Substitutions in a nanobody against a Synechococcus KTSC domain

An arginine in a short loop between two cysteines stood out in the binding site on this target, a KTSC domain-containing protein from an unclassified Synechococcus. The rest of the site comprised mainly strand residues and the hydrophobic N-terminus. All structures were computed, and every effect on binding was a judgement drawn from predicted interfaces, never a measurement.

Target sequence: MLMSFVTVSTASSCAESVLVDPDTGVAAVAFKEGMSYLYKNVSLQSIQTLLKQSHGSVDGWVNDNLRQPSVSCTLLCKGRSC

Starting nanobody: QVQLVESGGGLVQAGGSLRLSCAASGRTSSILLMGWFRQAPGKERDIVAAIVIFSGDTYYADSVKGRFTISRDNAKNTVYLQMNSLKPEDTAVYYCNALYLIGGRFRFGDSWGQGTQVTVSS

Here is the predicted structure of the unmutated complex.
Amino acid sequence: MLMSFVTVSTASSCAESVLVDPDTGVAAVAFKEGMSYLYKNVSLQSIQTLLKQSHGSVDGWVNDNLRQPSVSCTLLCKGRSC
Amino acid sequence: QVQLVESGGGLVQAGGSLRLSCAASGRTSSILLMGWFRQAPGKERDIVAAIVIFSGDTYYADSVKGRFTISRDNAKNTVYLQMNSLKPEDTAVYYCNALYLIGGRFRFGDSWGQGTQVTVSS
Repeated sequence: MLMSFVTVSTASSCAESVLVDPDTGVAAVAFKEGMSYLYKNVSLQSIQTLLKQSHGSVDGWVNDNLRQPSVSCTLLCKGRSC
Repeated sequence: QVQLVESGGGLVQAGGSLRLSCAASGRTSSILLMGWFRQAPGKERDIVAAIVIFSGDTYYADSVKGRFTISRDNAKNTVYLQMNSLKPEDTAVYYCNALYLIGGRFRFGDSWGQGTQVTVSS
């Protein structure tokens, strides 16, 4: 697996920082309330869609694509700095 | 302001073992995940293994599953890669790197150290 994180720079009301890896189906989300998570088994197509949008909802993408039963989630950090 | 230092490489015969160390210093509380990567001549750098610092959850590339073990020494801010049953195709420079959370934003380390050479002879 090649780890090739790409920063998602589109504005979001819930997320301070989002990274995605379009090669492996991994996403990392740092939420503004302070929790950070790593998600695996994310749809490769959904990641490509996110990366190609010039104006869209990162919040909607997170809710629609990371809350899937097939997507596993691991806590990275409980605060803005661990 | 985190420094990562790799060590433990060397020359070993096929079937042998080595343990690599990645020692972290400075603002280590910013580290969310530490990973080992390797680069053979003429190839891209690939992930080998990773550990999530908070949970201890691990990841391994398929080519090393069952042979390599990533672990963390809680007291030393050091991550290890135990490499057993080494094969000539494991020959590479091994690097460590990390995913950081700084000011609520992710940063994947974009600077790489010198690495540590692992050479497996048949």

Numbering ran sequentially along each chain, not by an antibody scheme. Initially, binder CDR3 lay against the target's strands and that arginine, Arg80, while CDR1 and CDR2 met target Thr74 to Cys82 and the framework met the N-terminus. Each mutant was built on the incumbent, the best binder so far.

Relative to the starting design, V52F, F54K and D57N in CDR2 made a poorer predicted binder. Phe52 kept target Leu76 and added Leu38, but Lys54 gave up the ring's contacts with target Leu75 and Lys78, and Asn57 lost the hydrogen bond to target Thr74. The losses apparently outweighed the added contact.

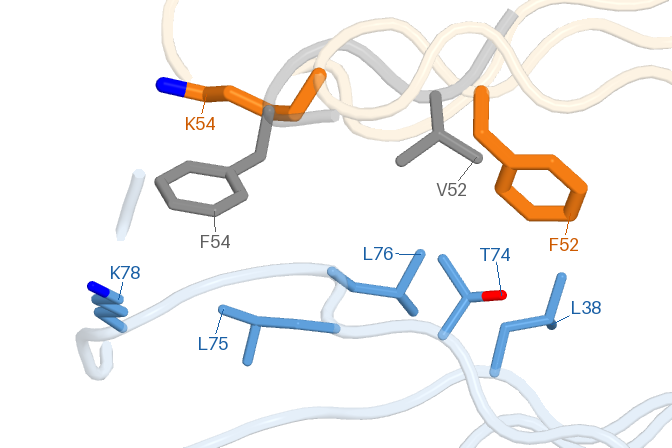
V52F and F54K near target Leu38, Leu75, Leu76 and Lys78, with old side chains gray, new ones orange and target residues blue. Dashes in these pictures mark polar contacts in a single prediction; the text goes by what most predictions agree on, which may be fewer bonds.

Judged against the incumbent, the modelled hold of the CDR3 mutant R105D/F106R was looser. Binder Phe106 had covered target Ser17, Leu19, Ala28, Val29, Ala30, Ser36 and Leu76. In a shifted pose, Arg106 left this largely nonpolar patch for target Glu16 and Gly34, approaching the like charge of Arg80. Asp105 lost its predecessor's hydrogen bond to the target Glu16 backbone.

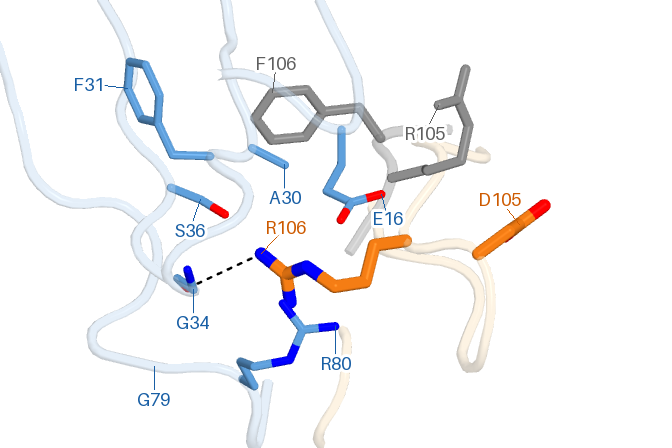
F106R and R105D near target Glu16, Gly34 and Arg80, with the old binder laid onto the new pose.

Introduced into the incumbent, F54H and Y59W in CDR2 produced no net change in predicted binding. His54 traded target Leu75 and Lys78 for Cys82, Trp59 stayed on target Met1, and binder Asp57 gained a salt bridge with target Lys40. The exchanges may have balanced, and the incumbent stayed.

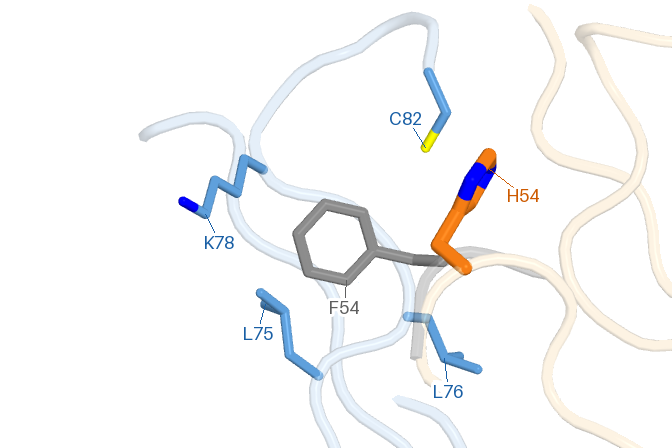
F54H near target Leu75, Lys78 and Cys82.

With L32D in CDR1 and L101M and G104P in CDR3, the binder was predicted to hold the target less firmly. Asp32 formed a salt bridge with target Arg80 but lost the leucine's contacts with Cys77 and Cys82. Met101 left target Cys77 and Arg80 for Ala30, Pro104 met target Glu16, and the pose shifted. The new ion pair evidently did not compensate.

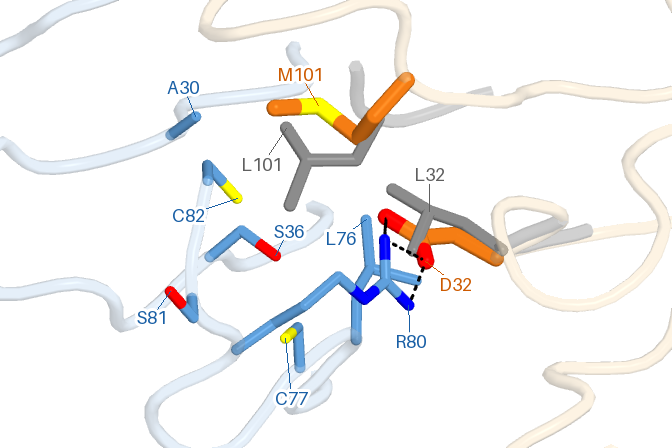
L32D and L101M near target Ala30, Cys77, Arg80 and Cys82.

G104W alone made a poorer predicted binder than the incumbent. Where glycine had only grazed the surface, tryptophan lay against target Glu16, Ala30, Gly34, Gly79 and Arg80, while binder Leu101 lost Arg80. More contact did not help, perhaps because the loop needed glycine's small size or backbone freedom.

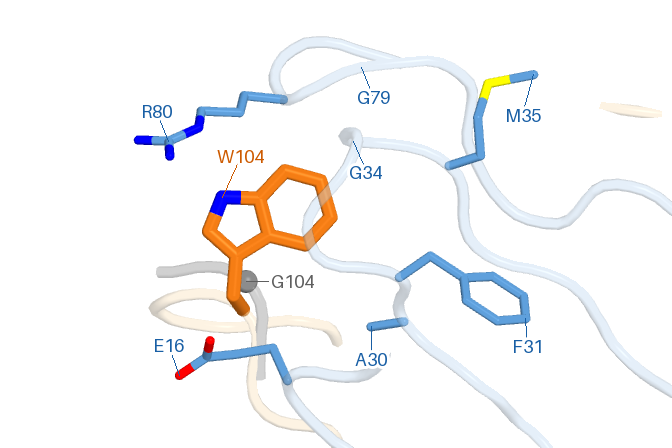
G104W near target Glu16, Ala30, Gly34 and Arg80.

The computed hold of the CDR3 mutant L101Q/G103W was looser than the incumbent's. Gln101 hydrogen-bonded to target Ser36 instead of resting on Cys77 and Arg80, and Trp103, like the glycine before it, scarcely reached the target. The polar bond seemed a poor exchange for leucine's nonpolar contact.

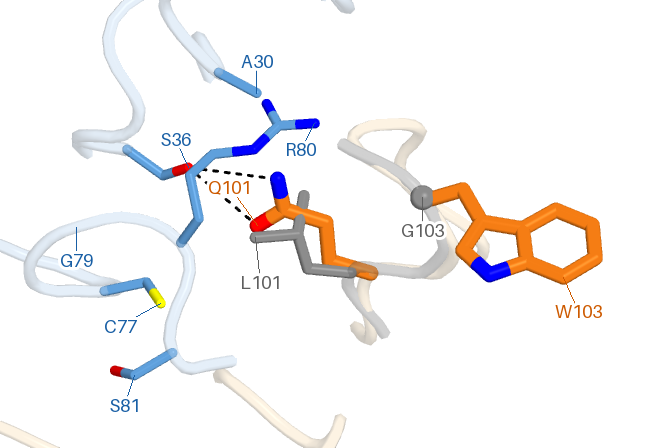
L101Q and G103W near target Ser36, Cys77 and Arg80.

Introduced together, L33R in CDR1, Y59F in CDR2 and G104R in CDR3 produced a large predicted loss in binding. No reliable complex emerged, so the cause was uncertain. Binder Tyr59 had rested on target Met1, while the arginines put charge at positions that had lightly touched target Leu38 and Arg80, respectively.

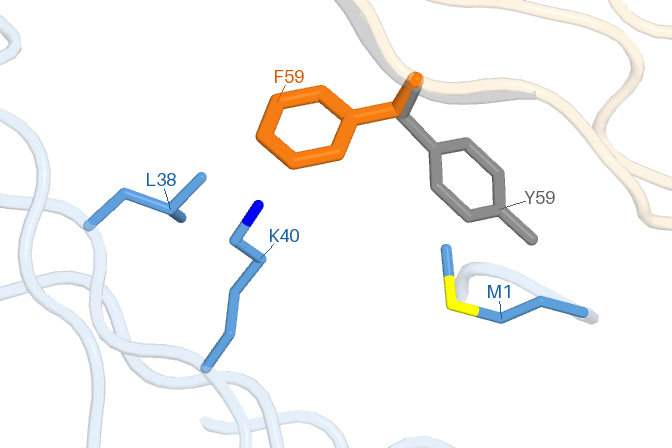
Y59F near target Met1, Leu38 and Lys40, with the mutant laid onto the earlier pose.

With S29H and L32F in CDR1 and R105S in CDR3, the binder was expected to hold the target far less firmly. Its placement was too uncertain to read contacts. A ring may have crowded the space binder Leu32 had occupied against target Leu76, Cys77 and Cys82, but no substitution was isolated.

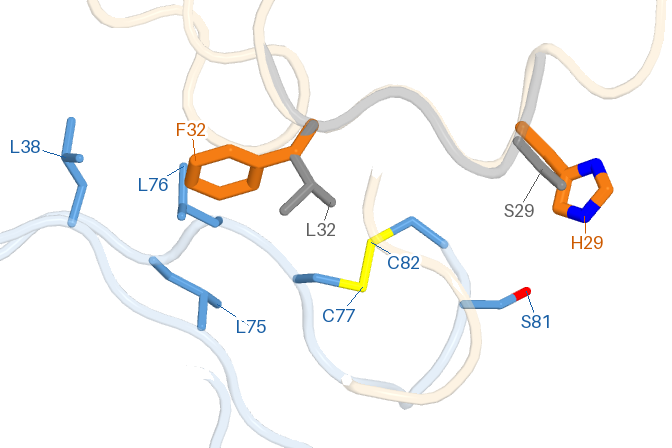
L32F and S29H near target Leu76, Cys77 and Cys82, with the mutant laid onto the earlier pose.

Relative to the incumbent, L101N made a poorer predicted binder. Asparagine only brushed target Cys77 and Arg80, where leucine had sat closely, and binder Arg105 came off target Ser17. This single substitution suggested that leucine's branched hydrocarbon suited the cysteine and the arginine's aliphatic stem.

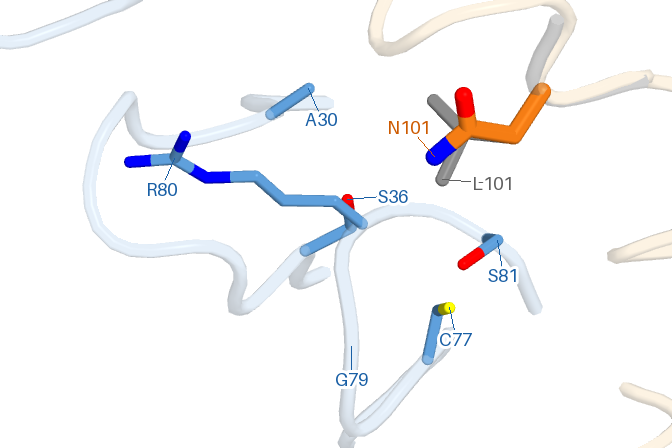
L101N near target Ser36, Cys77 and Arg80.

Judged against the incumbent, the D57P/F106V/F108N mutant's predicted hold was looser. Pro57 lost the hydrogen bond to target Thr74. Val106 kept the backbone bond to target Ser17 but covered only Leu19 and Ala30, probably underfilling the patch. Asn108 bonded to the target Phe5 backbone but lost the ring's contact with Met3.

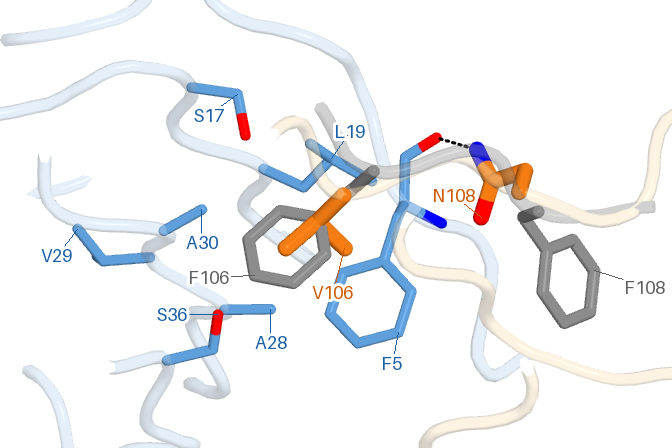
F106V and F108N near target Phe5, Ser17, Leu19 and Ala30.

Introduced into the incumbent, S55G in CDR2 and L99R in CDR3 produced a large loss in computed binding. The complex could not be modelled with confidence. Binder Ser55 had skimmed target Thr74 and Leu75, and binder Leu99 target Leu19 and Leu76, so a charge among those leucines was a plausible culprit.

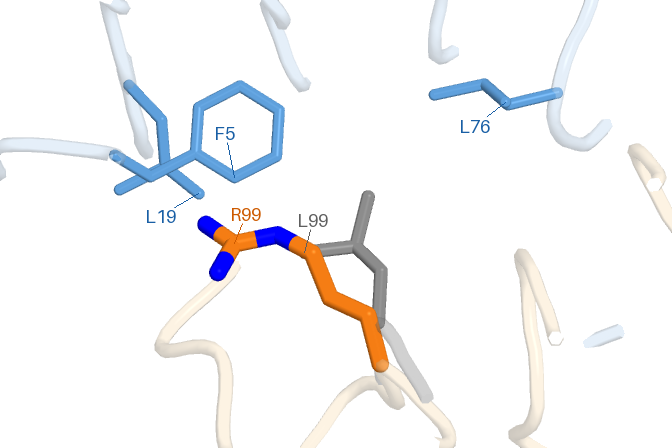
L99R near target Phe5, Leu19 and Leu76, with the mutant laid onto the earlier pose.

With G104V and F108W in CDR3, the binder was modelled as holding the target less firmly. Trp108 kept target Met3 and Phe5 and added a hydrogen bond to the Met3 backbone. Val104 met target Glu16, and binder Arg105 lost target Ser17. The contacts explained little, though the result fitted a preference for Gly104.

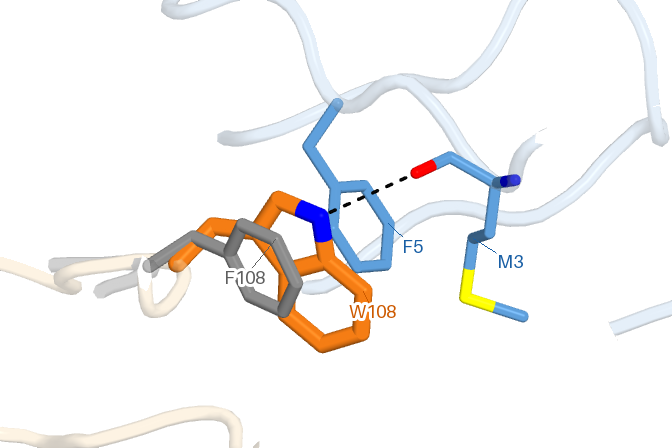
F108W near target Met3 and Phe5.

Relative to the incumbent, L32R, F54G and L101E, one in each CDR, made a far poorer predicted binder. Arg32 kept the leucine's partners, but Gly54 had no lasting contact, and Glu101 left target Cys77 and Arg80 to hydrogen-bond with Ser36. Removing two hydrophobic side chains from the target's C-terminal stretch probably cost most.

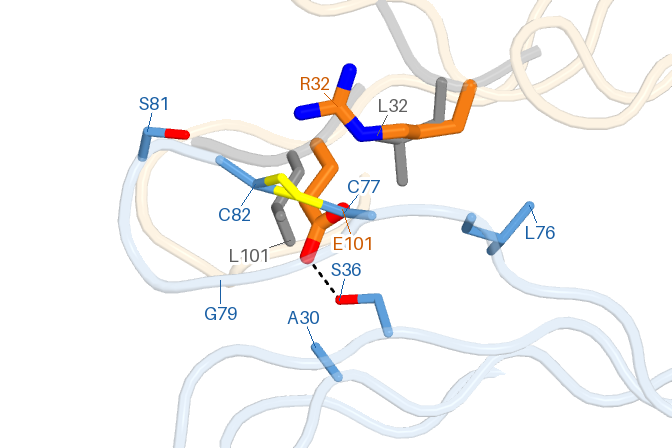
L101E and L32R near target Ser36, Leu76, Cys77 and Cys82.

Judged against the incumbent, the computed hold of the CDR2 mutant F54M/Y59E was firmer. Flexible Met54 lay along target Leu75, Leu76 and Cys77, where the ring had met Leu75 and Lys78. Glu59 kept target Met1 and formed a salt bridge with Lys40, and binder Gly104 gained a backbone hydrogen bond with target Arg80. Either substitution could have been responsible, and both were carried forward.

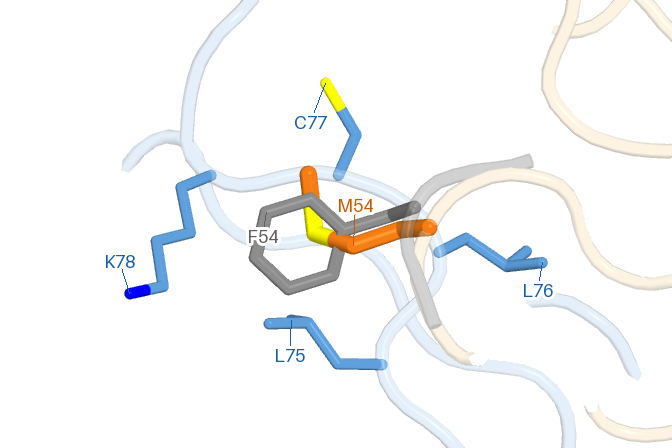
F54M near target Leu75, Leu76, Cys77 and Lys78.

Introduced into this new incumbent, F108Y produced no net change in predicted binding. Binder Phe108 had by then no persistent contact, whereas tyrosine touched target Phe5 and hydrogen-bonded to its backbone. Why this brought no gain was unclear, and phenylalanine stayed.

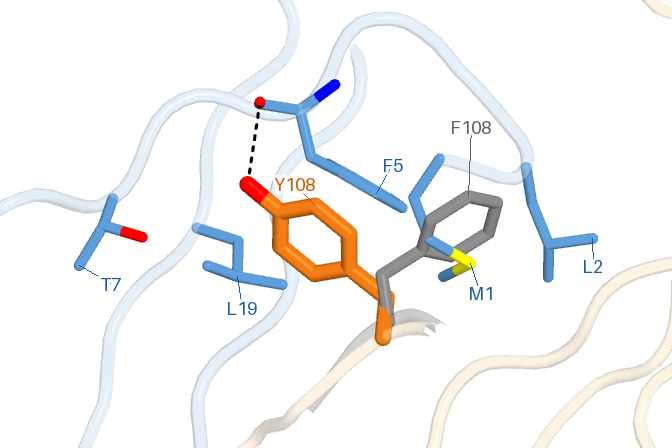
F108Y near target Leu2, Phe5 and Leu19.

With S29R and L32V in CDR1 and S55M in CDR2, the binder was predicted to hold the target more firmly. Arg29, like serine, hardly reached target Cys82, and Val32 kept target Leu76 but lost Cys77. Met55 settled on target Leu75, which serine had only skimmed. That nonpolar contact perhaps outweighed a lost salt bridge between binder Arg105 and target Glu16. All three substitutions were kept.

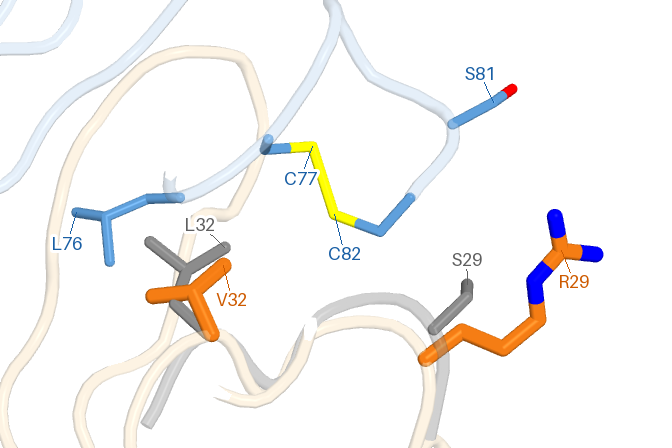
L32V and S29R near target Leu76, Cys77 and Cys82.

Relative to that incumbent, D57P, L99V and F106Y made a far poorer predicted binder. No dependable pose remained to explain it. Proline could not keep binder Asp57's salt bridge with target Lys40, valine shortened a side chain beside target Leu19, and tyrosine brought a hydroxyl to the nonpolar patch under binder Phe106.

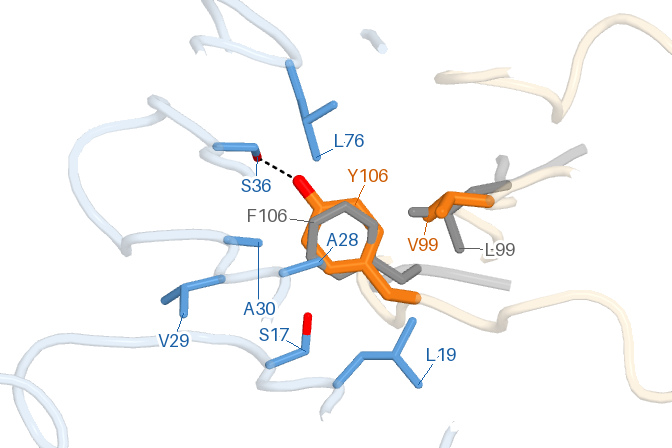
F106Y and L99V near target Leu19, Ala28, Ala30 and Leu76, with the mutant laid onto the earlier pose.

Judged against the incumbent, the L33I mutant's predicted hold was firmer. In CDR1, leucine had contacted only target Leu2, while isoleucine also reached Leu38 and Leu76, although binder Val32 came off Leu76. Branching nearer the backbone apparently fitted this leucine cluster better, and the substitution was kept.

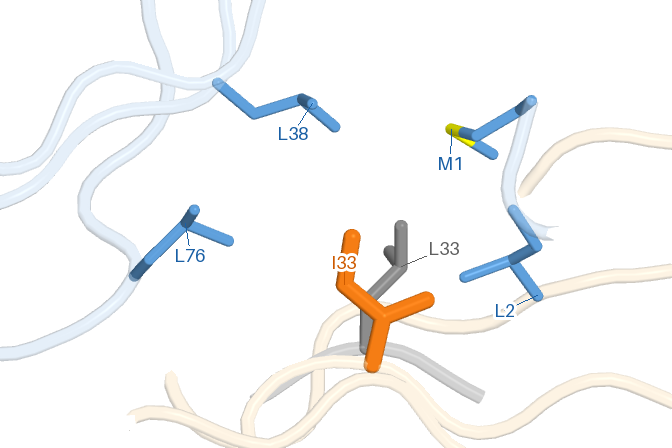
L33I near target Leu2, Leu38 and Leu76.

The best design carried S29R, L32V, L33I, F54M, S55M and Y59E. It gave a confidently modelled interface and was predicted to bind far better than the start.

Final sequence: QVQLVESGGGLVQAGGSLRLSCAASGRTRSIVIMGWFRQAPGKERDIVAAIVIMMGDTEYADSVKGRFTISRDNAKNTVYLQMNSLKPEDTAVYYCNALYLIGGRFRFGDSWGQGTQVTVSS

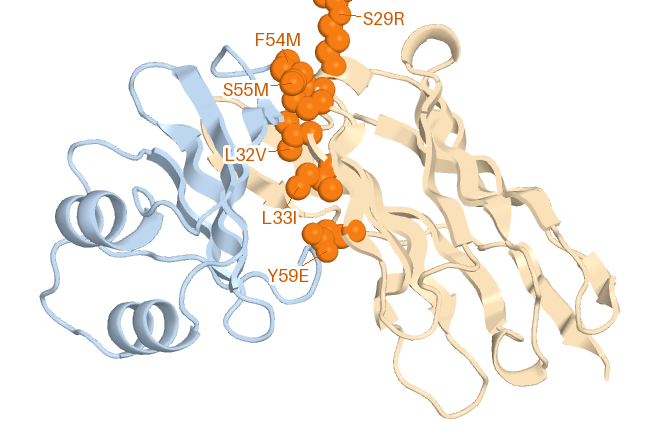
The final complex, with the target pale blue, the binder pale orange and side chains differing from the start as orange spheres.

The predictions favored nonpolar coverage of this target, with polar bonds alongside. In CDR3, that meant Phe106 over target Leu19 and Ala28 to Ala30, Leu101 against target Cys77 and Arg80, and Gly104 bonding to the Arg80 backbone. In CDR1 and CDR2, it meant Ile33 among target Leu2, Leu38 and Leu76, methionines at 54 and 55 along target Leu75, Asp57 bonded to target Thr74, and Glu59 paired with target Lys40. Only the preferences at binder positions 33, 101 and 104 rested on single substitutions. The predictions disfavored polar residues at binder position 101 and bulk at 104 and, less certainly, arginine at 33 or 99, lysine or glycine at 54, and replacing Phe106.